The target is a relaxase/mobilization nuclease domain-containing protein from unclassified bacteria.

Target sequence: MVLIKCKKCSDGFHSNYLYNALDYLHDKEKQLHLGGFGVDPYDLDKTYKQMQFVKNYFHKTQENPLIHFIISFGDEVRKYEKAKAYAVLISTVFKCRYQLIWAVHQKKRGDSLFHIHIIINSVSFVDGKLYDSSKENLSKFCDEVERITGTGCRYYFAGYYSTDDV

Starting minibinder sequence: MDEFYEFLYSIFNIEQIKELYEDAKKKDEKAALRFLRFVYKLKKAPTDEERNKLIEKYKKKLK

Structure prediction before any mutation:
């Protein structure tokens, strides 16, 4: 079973929330590989500025700054290269509308050896529309992940951002 | 050229545009298709003058 945890900014995380979330993905103790689209993923400050640039252009710097997806595979993914391949394929769901950064993290404990973090800019570079994390859109995202992995997928919401969350 | 569209120009290459276009076509994502056609034309335009004309035309379609 593939699990997608969807994390959104709460009202209490307006300042530095985007920067701190990006910094978490750069955590070198857990990181195996970084990637992205519409950003320079290995340059934290530049990634931040590139995402802010899109928000500023559309005047949406005061909206929810990002959507954070955490994707765990249980025992279905036991090799780094498979986790990386899935990160590349799954991220394509968002590339036509959103800047994104992703990371493959290895966990020492928990139900999954690898998990993938995907952070998308909430503001689309196409038209400035915010990503709608509705049940309909998250179900469509799960359907794409099932198609890509050949494995059943479910999603759920997390109440807040956590640096050690699975 | 408008700084925002210069940014958009810089983050796409033609192979990425073609791949994203086929994906958007399968999903019938009309706004994405219009955008990707626009960026493709930006990449193929021979001069800054032609790029600026494309940008003005695209901005009018967004209104």
């Amino acid at each position: 079973m593939v699990l997608i945890k969807c994390k959104k900014c709460s009202d209490g995380f307006h300042s530095n929330y985007l920067y701190n979330a990006l910094d978490y993905l750069h955590d070198k103790e857990k990181q195996l590989h970084l990637g992205g689209f519409g950003v320079d993923p290995y340059d934290l400050d530049k990634t931040y500025k590139q995402m802010q640039f899109v928000k500023n252009y559309f005047h949406k710097t005061q909206e929810n700054p990002l959507i954070h997806f955490i994707i765990s595979f249980g025992d279905e993914v036991r090799k780094y290269e498979k986790a990386k391949a899935y990160a590349v394929l799954i991220s394509t769901v968002f590339k036509c509308r959103y800047q994104l950064i992703w990371a493959v993290h290895q966990k020492k404990r928990g139900d999954s050896l690898f998990h993938i973090h995907i952070i998308i800019n909430s503001v689309s570079f196409v038209d400035g529309k915010l990503y709608d994390s509705s049940k309909e859109n998250l179900s469509k995202f799960c359907d794409e992940v099932e198609r890509i992995t050949g494995t059943g997928c479910r999603y759920y919401f997390a109440g807040y951002y956590s640096t050690d969350d699975v | 050229m408008d700084e925002f569209y210069e940014f958009l120009y810089s983050i796409f290459n033609i192979e990425q545009i073609k791949e994203l276009y086929e994906d958007a076509k399968k999903k019938d994502e009309k706004a994405a298709l219009r955008f990707l056609r626009f960026v493709y034309k930006l990449k193929k335009a021979p001069t800054d003058e032609e790029r600026n004309k494309l940008i003005e035309k695209y901005k009018k379609k967004l209104k």

All structures and binding effects described here come from computational prediction rather than from experiments.

## Design 1: D2E

Binder Asp2, in the N-terminal loop, only grazes target Tyr57. The predicted binding outlook for D2E is positive, and it is carried forward. Glu2 keeps the charge and adds a methylene, but its touch on Tyr57 is just as light, so the contacts do not explain the gain.

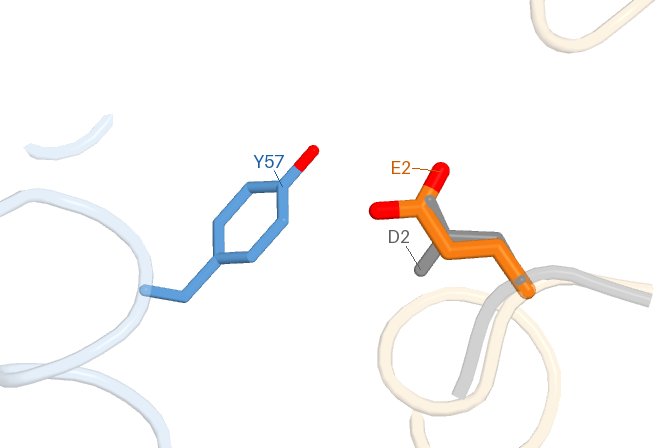
D2E beside target Tyr57, with the old side chain gray, the new one orange and target residues blue. Throughout, dashed lines are the polar contacts of just the one model drawn; a bond that most other predictions lack is treated as absent in the text.

## Design 2: L8F+D23L

Leu8 in binder helix 1 packs against target Phe125, while Asp23 in helix 2 has no lasting contact. The variant is predicted to bind less well than the best design so far. Phe8 keeps Phe125 and Leu23 reaches target Lys95, but binder Phe4 loses target Phe53 and Val54, which may outweigh the added packing.

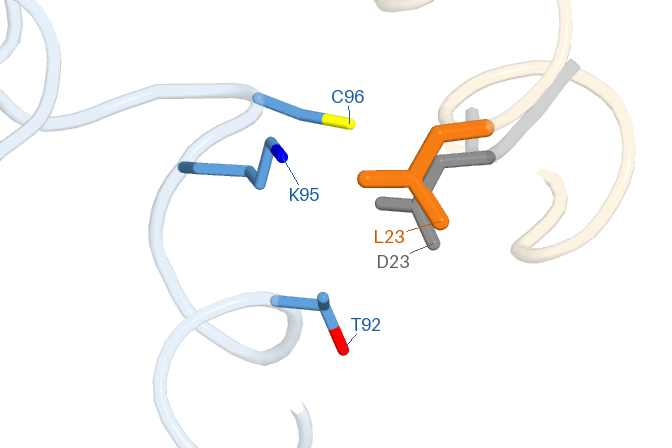
D23L near target Thr92, Lys95 and Cys96, with the old binder laid onto the new pose.

## Design 3: E3Y+L8F

Binder Glu3 lies against target Phe53, and Leu8 against target Phe125. In the prediction, this pair seems to hurt. Phe8 adds target Val54, but Tyr3 only skims Phe53 and the pose shifts. Binder Phe12 leaves Phe125, and binder Tyr58 loses its hydrogen bond to the target Val126 backbone. Two new rings may be hard to accommodate together.

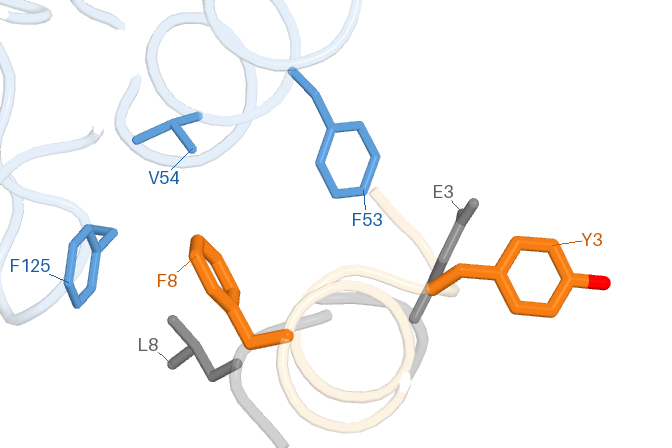
L8F and E3Y with target Phe53, Val54 and Phe125.

## Design 4: E2Y+F4Y+F7L

Binder Glu2 brushes target Tyr57, Phe4 nestles among target Phe53, Val54, Tyr57 and Phe58, and Phe7 rests on Phe53. Were the binder to take on these mutations, the expected result would be a large loss of binding. Tyr2 has no stable contact, and Leu7 keeps Phe53. Tyr4 hydrogen-bonds to the target Phe125 backbone but loses Val54. A hydroxyl may suit this greasy site poorly, though the three effects cannot be separated.

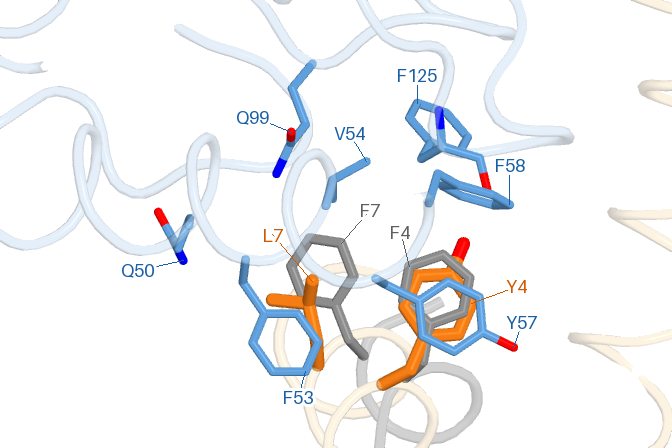
F4Y and F7L with target Phe53, Val54, Tyr57, Phe58 and Phe125.

## Design 5: Y5A+F7Y+L8K

In binder helix 1, Tyr5 hydrogen-bonds to target Tyr57, Phe7 contacts target Phe53, and Leu8 contacts target Phe125. Against the best design so far, predicted binding is judged much worse. Tyr7 holds Phe53, but Ala5 and Lys8 disengage, the pose moves, and binder Phe4 loses target Val54 and Phe58. Removing a hydrogen bond while placing charge by a hydrophobic patch probably unseats the helix.

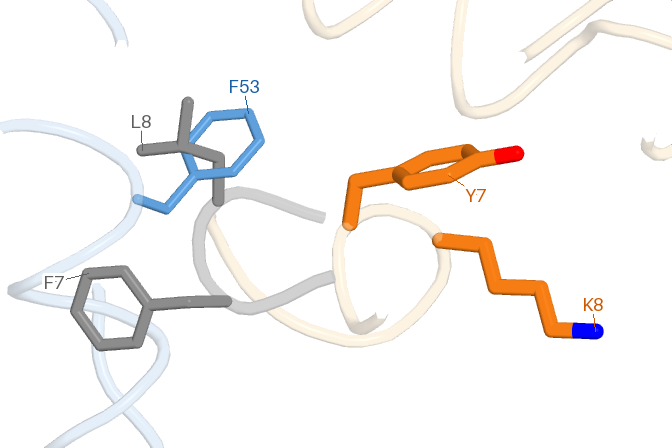
F7Y and L8K with target Phe53, the old binder laid onto the new pose.

## Design 6: E3V+K27P+Y58D

Binder Glu3 contacts target Phe53, Lys27 grazes target Glu144, and Tyr58 in helix 4 hydrogen-bonds to the target Val126 backbone. The computed outcome is a large loss of binding. No reliable pose emerges, so there are no new contacts to read. Proline could disrupt helix 2, and aspartate lacks tyrosine's reach.

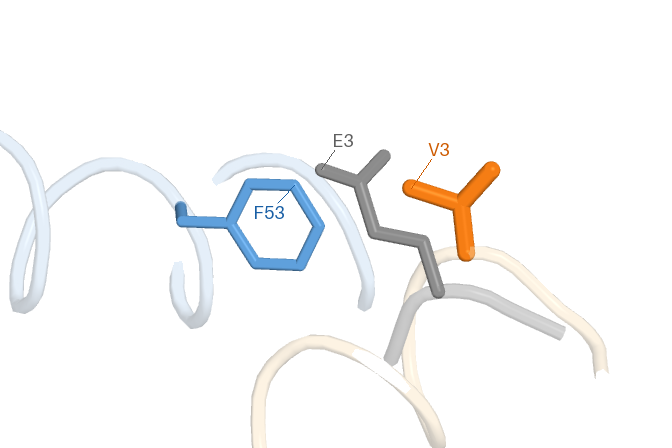
E3V with target Phe53.

## Design 7: F12M+E29D

Both binder positions lie in loops: Phe12 contacts target Phe37 and Phe125, while Glu29 has no steady partner. The predicted outlook is positive, and both mutations are kept. Flexible Met12 retains both aromatic neighbors, and Asp29 forms a salt bridge with target Arg97. Binder Lys27 also gains a hydrogen bond to the target Val93 backbone. These polar links plausibly help, although neither mutation is tested alone.

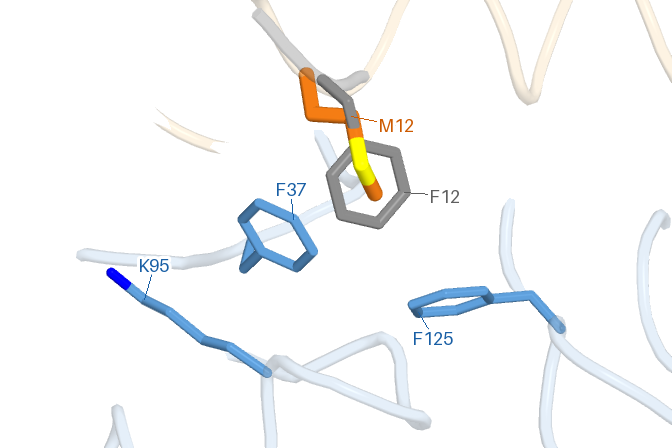
F12M with target Phe37, Lys95 and Phe125.

## Design 8: I11V

Ile11 in binder helix 1 sits against target Gly38. The I11V variant is predicted to bind less tightly than the best design so far. Val11 contacts target Phe37 instead. Glycine offers no side chain to meet the binder, so isoleucine's extra carbon may be needed to fill the space.

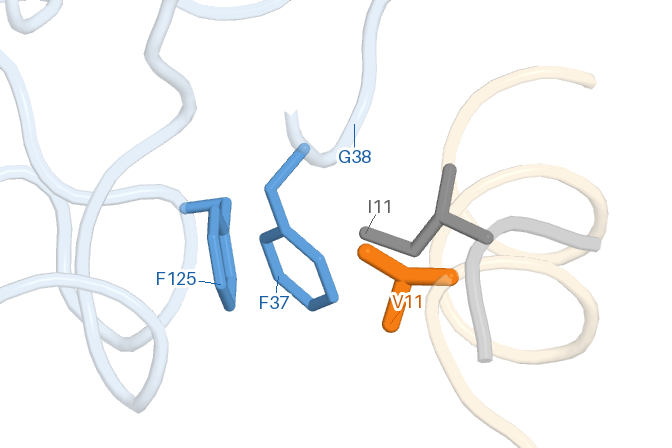
I11V with target Phe37, Gly38 and Phe125.

## Design 9: F7L+D29W+L62V

Binder Phe7 covers target Gln50 and Phe53, Asp29 pairs with target Arg97, and Leu62 lightly touches target Val126 and Asp127. These changes seem to hurt badly in the model, which cannot place the binder with confidence. Tryptophan cannot form the salt bridge and leucine offers less surface than phenylalanine, so two separate patches may weaken at once.

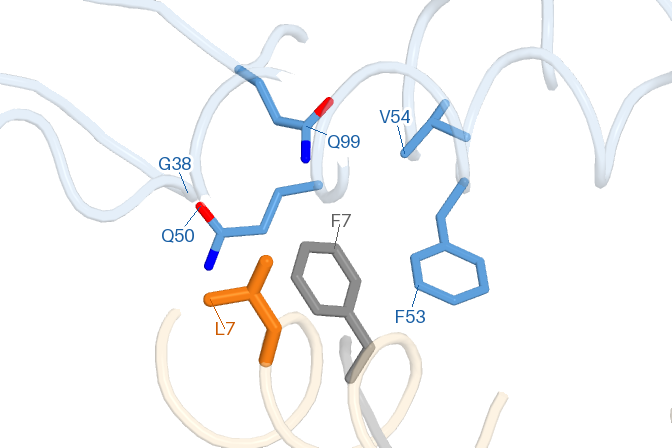
F7L with target Gly38, Gln50, Phe53, Val54 and Gln99.

## Design 10: E3F+F35Y

Binder Glu3 leans on target Phe53, and Phe35 in helix 3 packs against target Phe125 and Val126. With both mutations, the binder would be expected to lose affinity. Tyr35 keeps both partners, while Phe3 scarcely meets Phe53, much like Tyr3 earlier. A ring may fit position 3 poorly, though the new hydroxyl at 35 could also carry a cost.

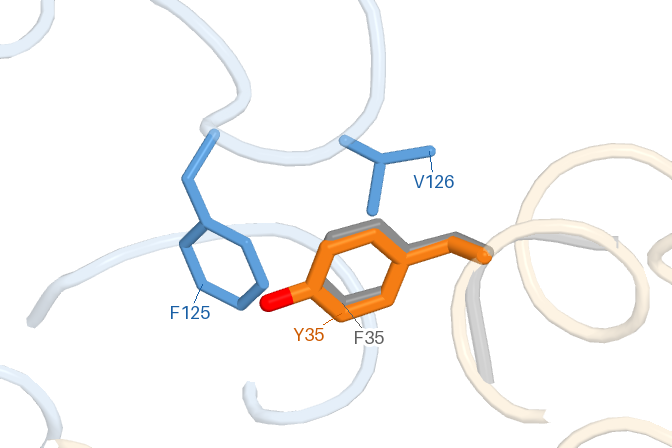
F35Y with target Phe125 and Val126.

## Design 11: L8F

Binder Leu8 contacts target Phe125. Compared with the best design so far, L8F is predicted to bind better, and it is retained. The larger ring spans target Val54 and Phe125, probably filling the space between them. Binder Phe4 also gains Phe125, and Glu2 hydrogen-bonds to target Tyr57. The losses in designs 2 and 3 may therefore reflect the accompanying mutations, or the absence of Met12 and Asp29.

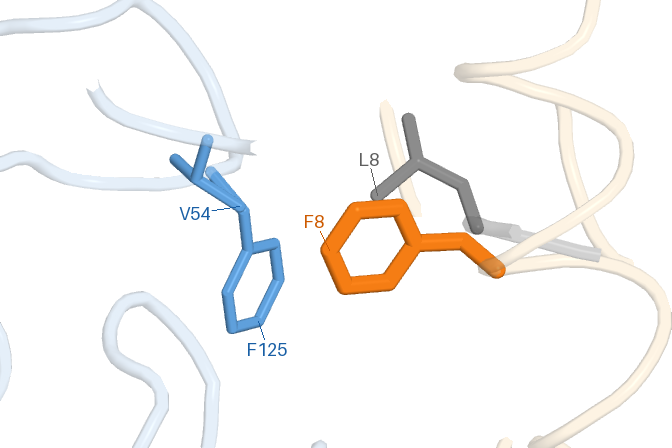
L8F with target Val54 and Phe125.

## Design 12: D23S

Binder Asp23 now just brushes target Thr92. The predicted outcome of D23S is no real change in binding, and the mutation is not kept. Ser23 only grazes target Thr92 and Cys96, suggesting that neither short polar side chain contributes much here.

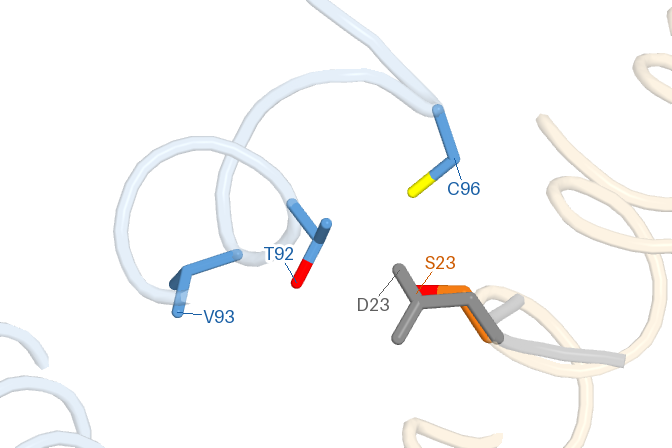
D23S with target Thr92, Val93 and Cys96.

## Design 13: F4H+L20N+K57E

Binder Phe4 contacts target Phe53, Val54, Tyr57, Phe58 and Phe125. Leu20 in helix 2 meets target Phe37, Lys95 and Cys96, and binder Lys57 makes no regular contact. The computed outlook is negative. Asn20 hydrogen-bonds to Lys95, including its backbone, and keeps Cys96, while Glu57 stays unengaged. His4 retains only Phe53 and Tyr57, so a smaller, more polar ring in that hydrophobic cluster is the likeliest cost.

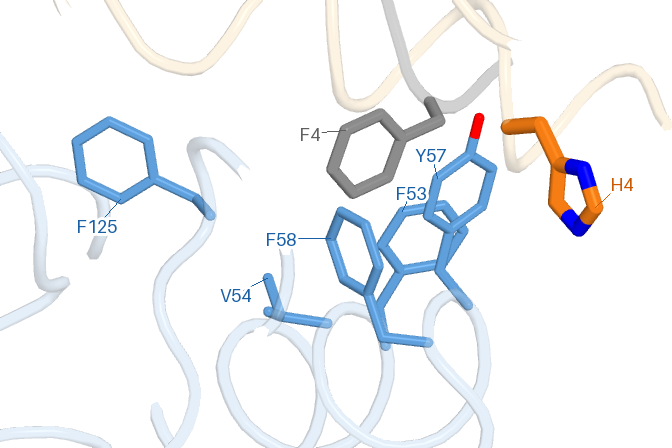
F4H with target Phe53, Val54, Tyr57, Phe58 and Phe125.

## Design 14: F4I+F8L+A32Q

Binder Phe4 occupies that same cluster, Phe8 bridges target Val54 and Phe125, and Ala32 in helix 3 skims target Cys96, Arg97 and Val126. This variant is predicted to bind far more weakly than the best design so far. Gln32 packs against Cys96, but Ile4 holds only target Tyr57 and Phe58, and Leu8 gives up Val54. Hydrophobicity alone seems insufficient without the size and shape of the rings.

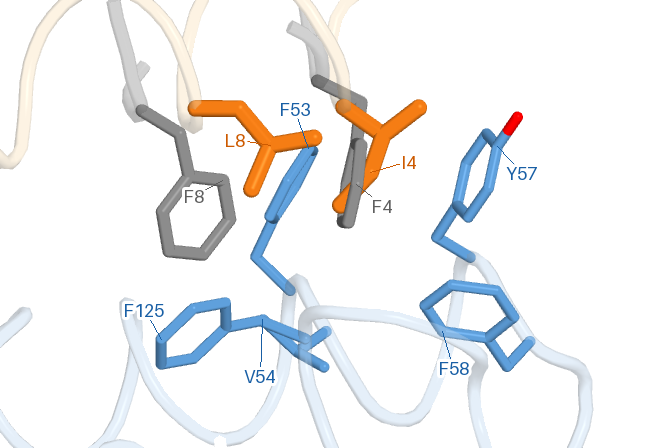
F4I and F8L with target Phe53, Val54, Tyr57, Phe58 and Phe125.

## Design 15: L20N+D23L+F38L

Binder Leu20 contacts target Phe37, Lys95 and Cys96, Asp23 grazes target Thr92, and Phe38 in helix 3 has no consistent contact. The combination seems to help predicted binding, and all three mutations are carried forward. Asn20 keeps leucine's partners and adds a hydrogen bond to the Lys95 backbone. Leu23 packs against Thr92 and Lys95, binder Glu19 forms a salt bridge with Lys95, and Leu38 stays off the target.

Lysine's aliphatic stem, charged tip and backbone each offer a hold, and engaging them together may explain the gain. Asn20 and Leu23 each appeared earlier in a design that fared worse, so neither earns individual credit.

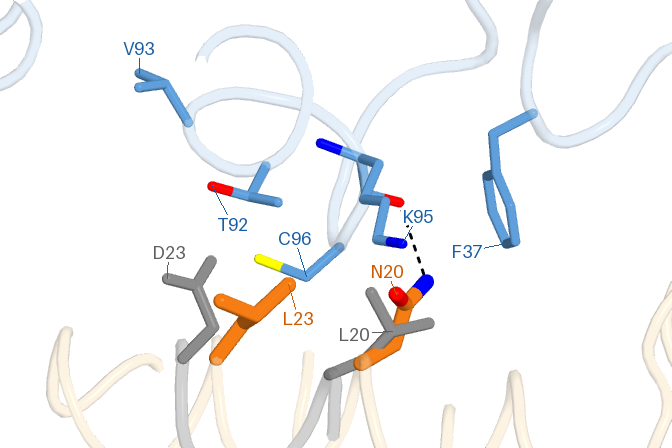
L20N and D23L with target Phe37, Thr92, Val93, Lys95 and Cys96.

## Design 16: F4K+E19R

Binder Phe4 sits in the target's aromatic cluster, and Glu19 both packs and pairs with target Lys95. Were the binder to adopt these mutations, the model would expect weaker binding. Lys4 keeps only target Phe53 and Tyr57, and Arg19 loses contact. Positive charge probably suits neither a hydrophobic site nor a position beside lysine.

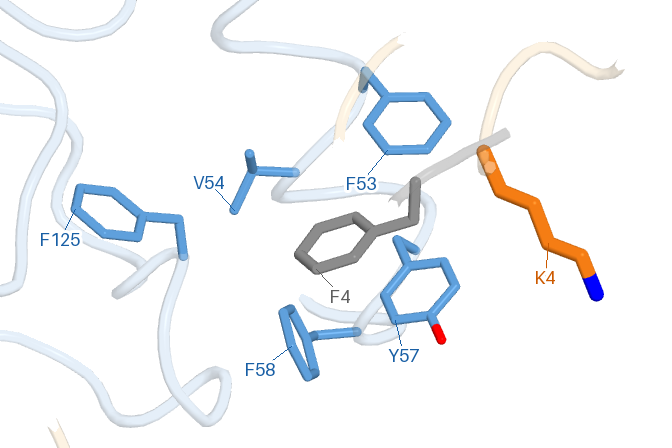
F4K with target Phe53, Val54, Tyr57, Phe58 and Phe125.

## Design 17: E3I+F4I+F8T

Binder Glu3 touches target Phe53, Phe4 fills the adjoining cluster, and Phe8 contacts target Val54, Gln99 and Phe125. Predicted binding is judged far worse than for the best design so far. Ile3 keeps Phe53, but Ile4 loses Val54 and Phe125, and Thr8 retains only Phe125. These β-branched residues probably underfill the site and may also destabilize helix 1.

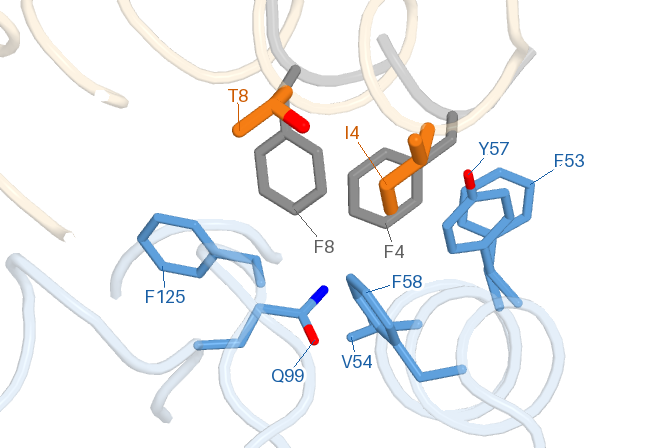
F4I and F8T with target Phe53, Val54, Tyr57, Phe58, Gln99 and Phe125.

## Design 18: F7V+M12Y+A32I

Binder Phe7 contacts target Gln50 and Phe53, Met12 rests on target Phe37, and Ala32 grazes target Cys96, Arg97 and Val126. The modelled outcome is a large loss of binding. Each replacement keeps its partners, with Tyr12 adding target Gly38 and Ile32 packing more closely. However, binder Phe4 loses Phe53, Ile11 loses Gly38, and Glu2 loses its hydrogen bond to target Tyr57. Redistributing bulk may disturb how helix 1 sits.

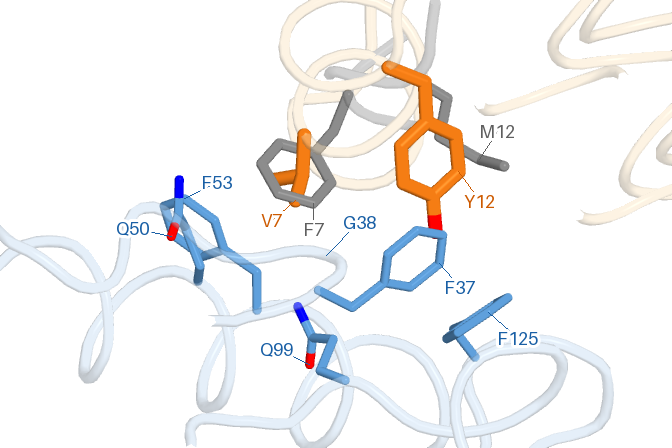
F7V and M12Y with target Phe37, Gly38, Gln50, Phe53, Gln99 and Phe125.

## The final design

Design 15 is the best overall, carrying D2E+L8F+F12M+L20N+D23L+E29D+F38L. Its interface is confidently modelled, and it is predicted to bind far better than the starting design.

Final sequence: MEEFYEFFYSIMNIEQIKENYELAKKKDDKAALRFLRLVYKLKKAPTDEERNKLIEKYKKKLK

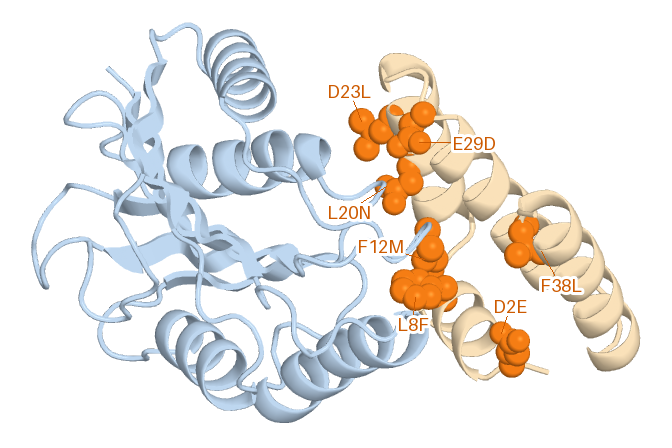
The final complex, with the target pale blue, the binder pale orange and side chains that differ from the start as orange spheres.

## What this target wants

The predictions favor an aromatic face on binder helix 1. Phe4 sits among target Phe53, Val54, Tyr57, Phe58 and Phe125, Phe7 covers Gln50 and Phe53, and Phe8 bridges Val54 and Phe125. Around these, they favor binder Ile11 over target Gly38, Met12 against Phe37, and Phe35 against Phe125 and Val126.

The target's Thr92 to Arg97 stretch appears to prefer mixed chemistry. The favored binder has acids at 19 and 29 for Lys95 and Arg97, Asn20 and Lys27 for backbone hydrogen bonds, and a hydrophobic Leu23 against Thr92 and Lys95.

The predictions argue against smaller, polar or charged replacements for the three helix 1 phenylalanines, shortening Ile11, and removing either salt bridge. Hydrophobic replacements for Glu3 and larger residues at 32 also appear only in designs that fare worse. Most of these warnings come from combined mutations, so the clearest single-position evidence is for glutamate at 2, phenylalanine at 8 and isoleucine at 11.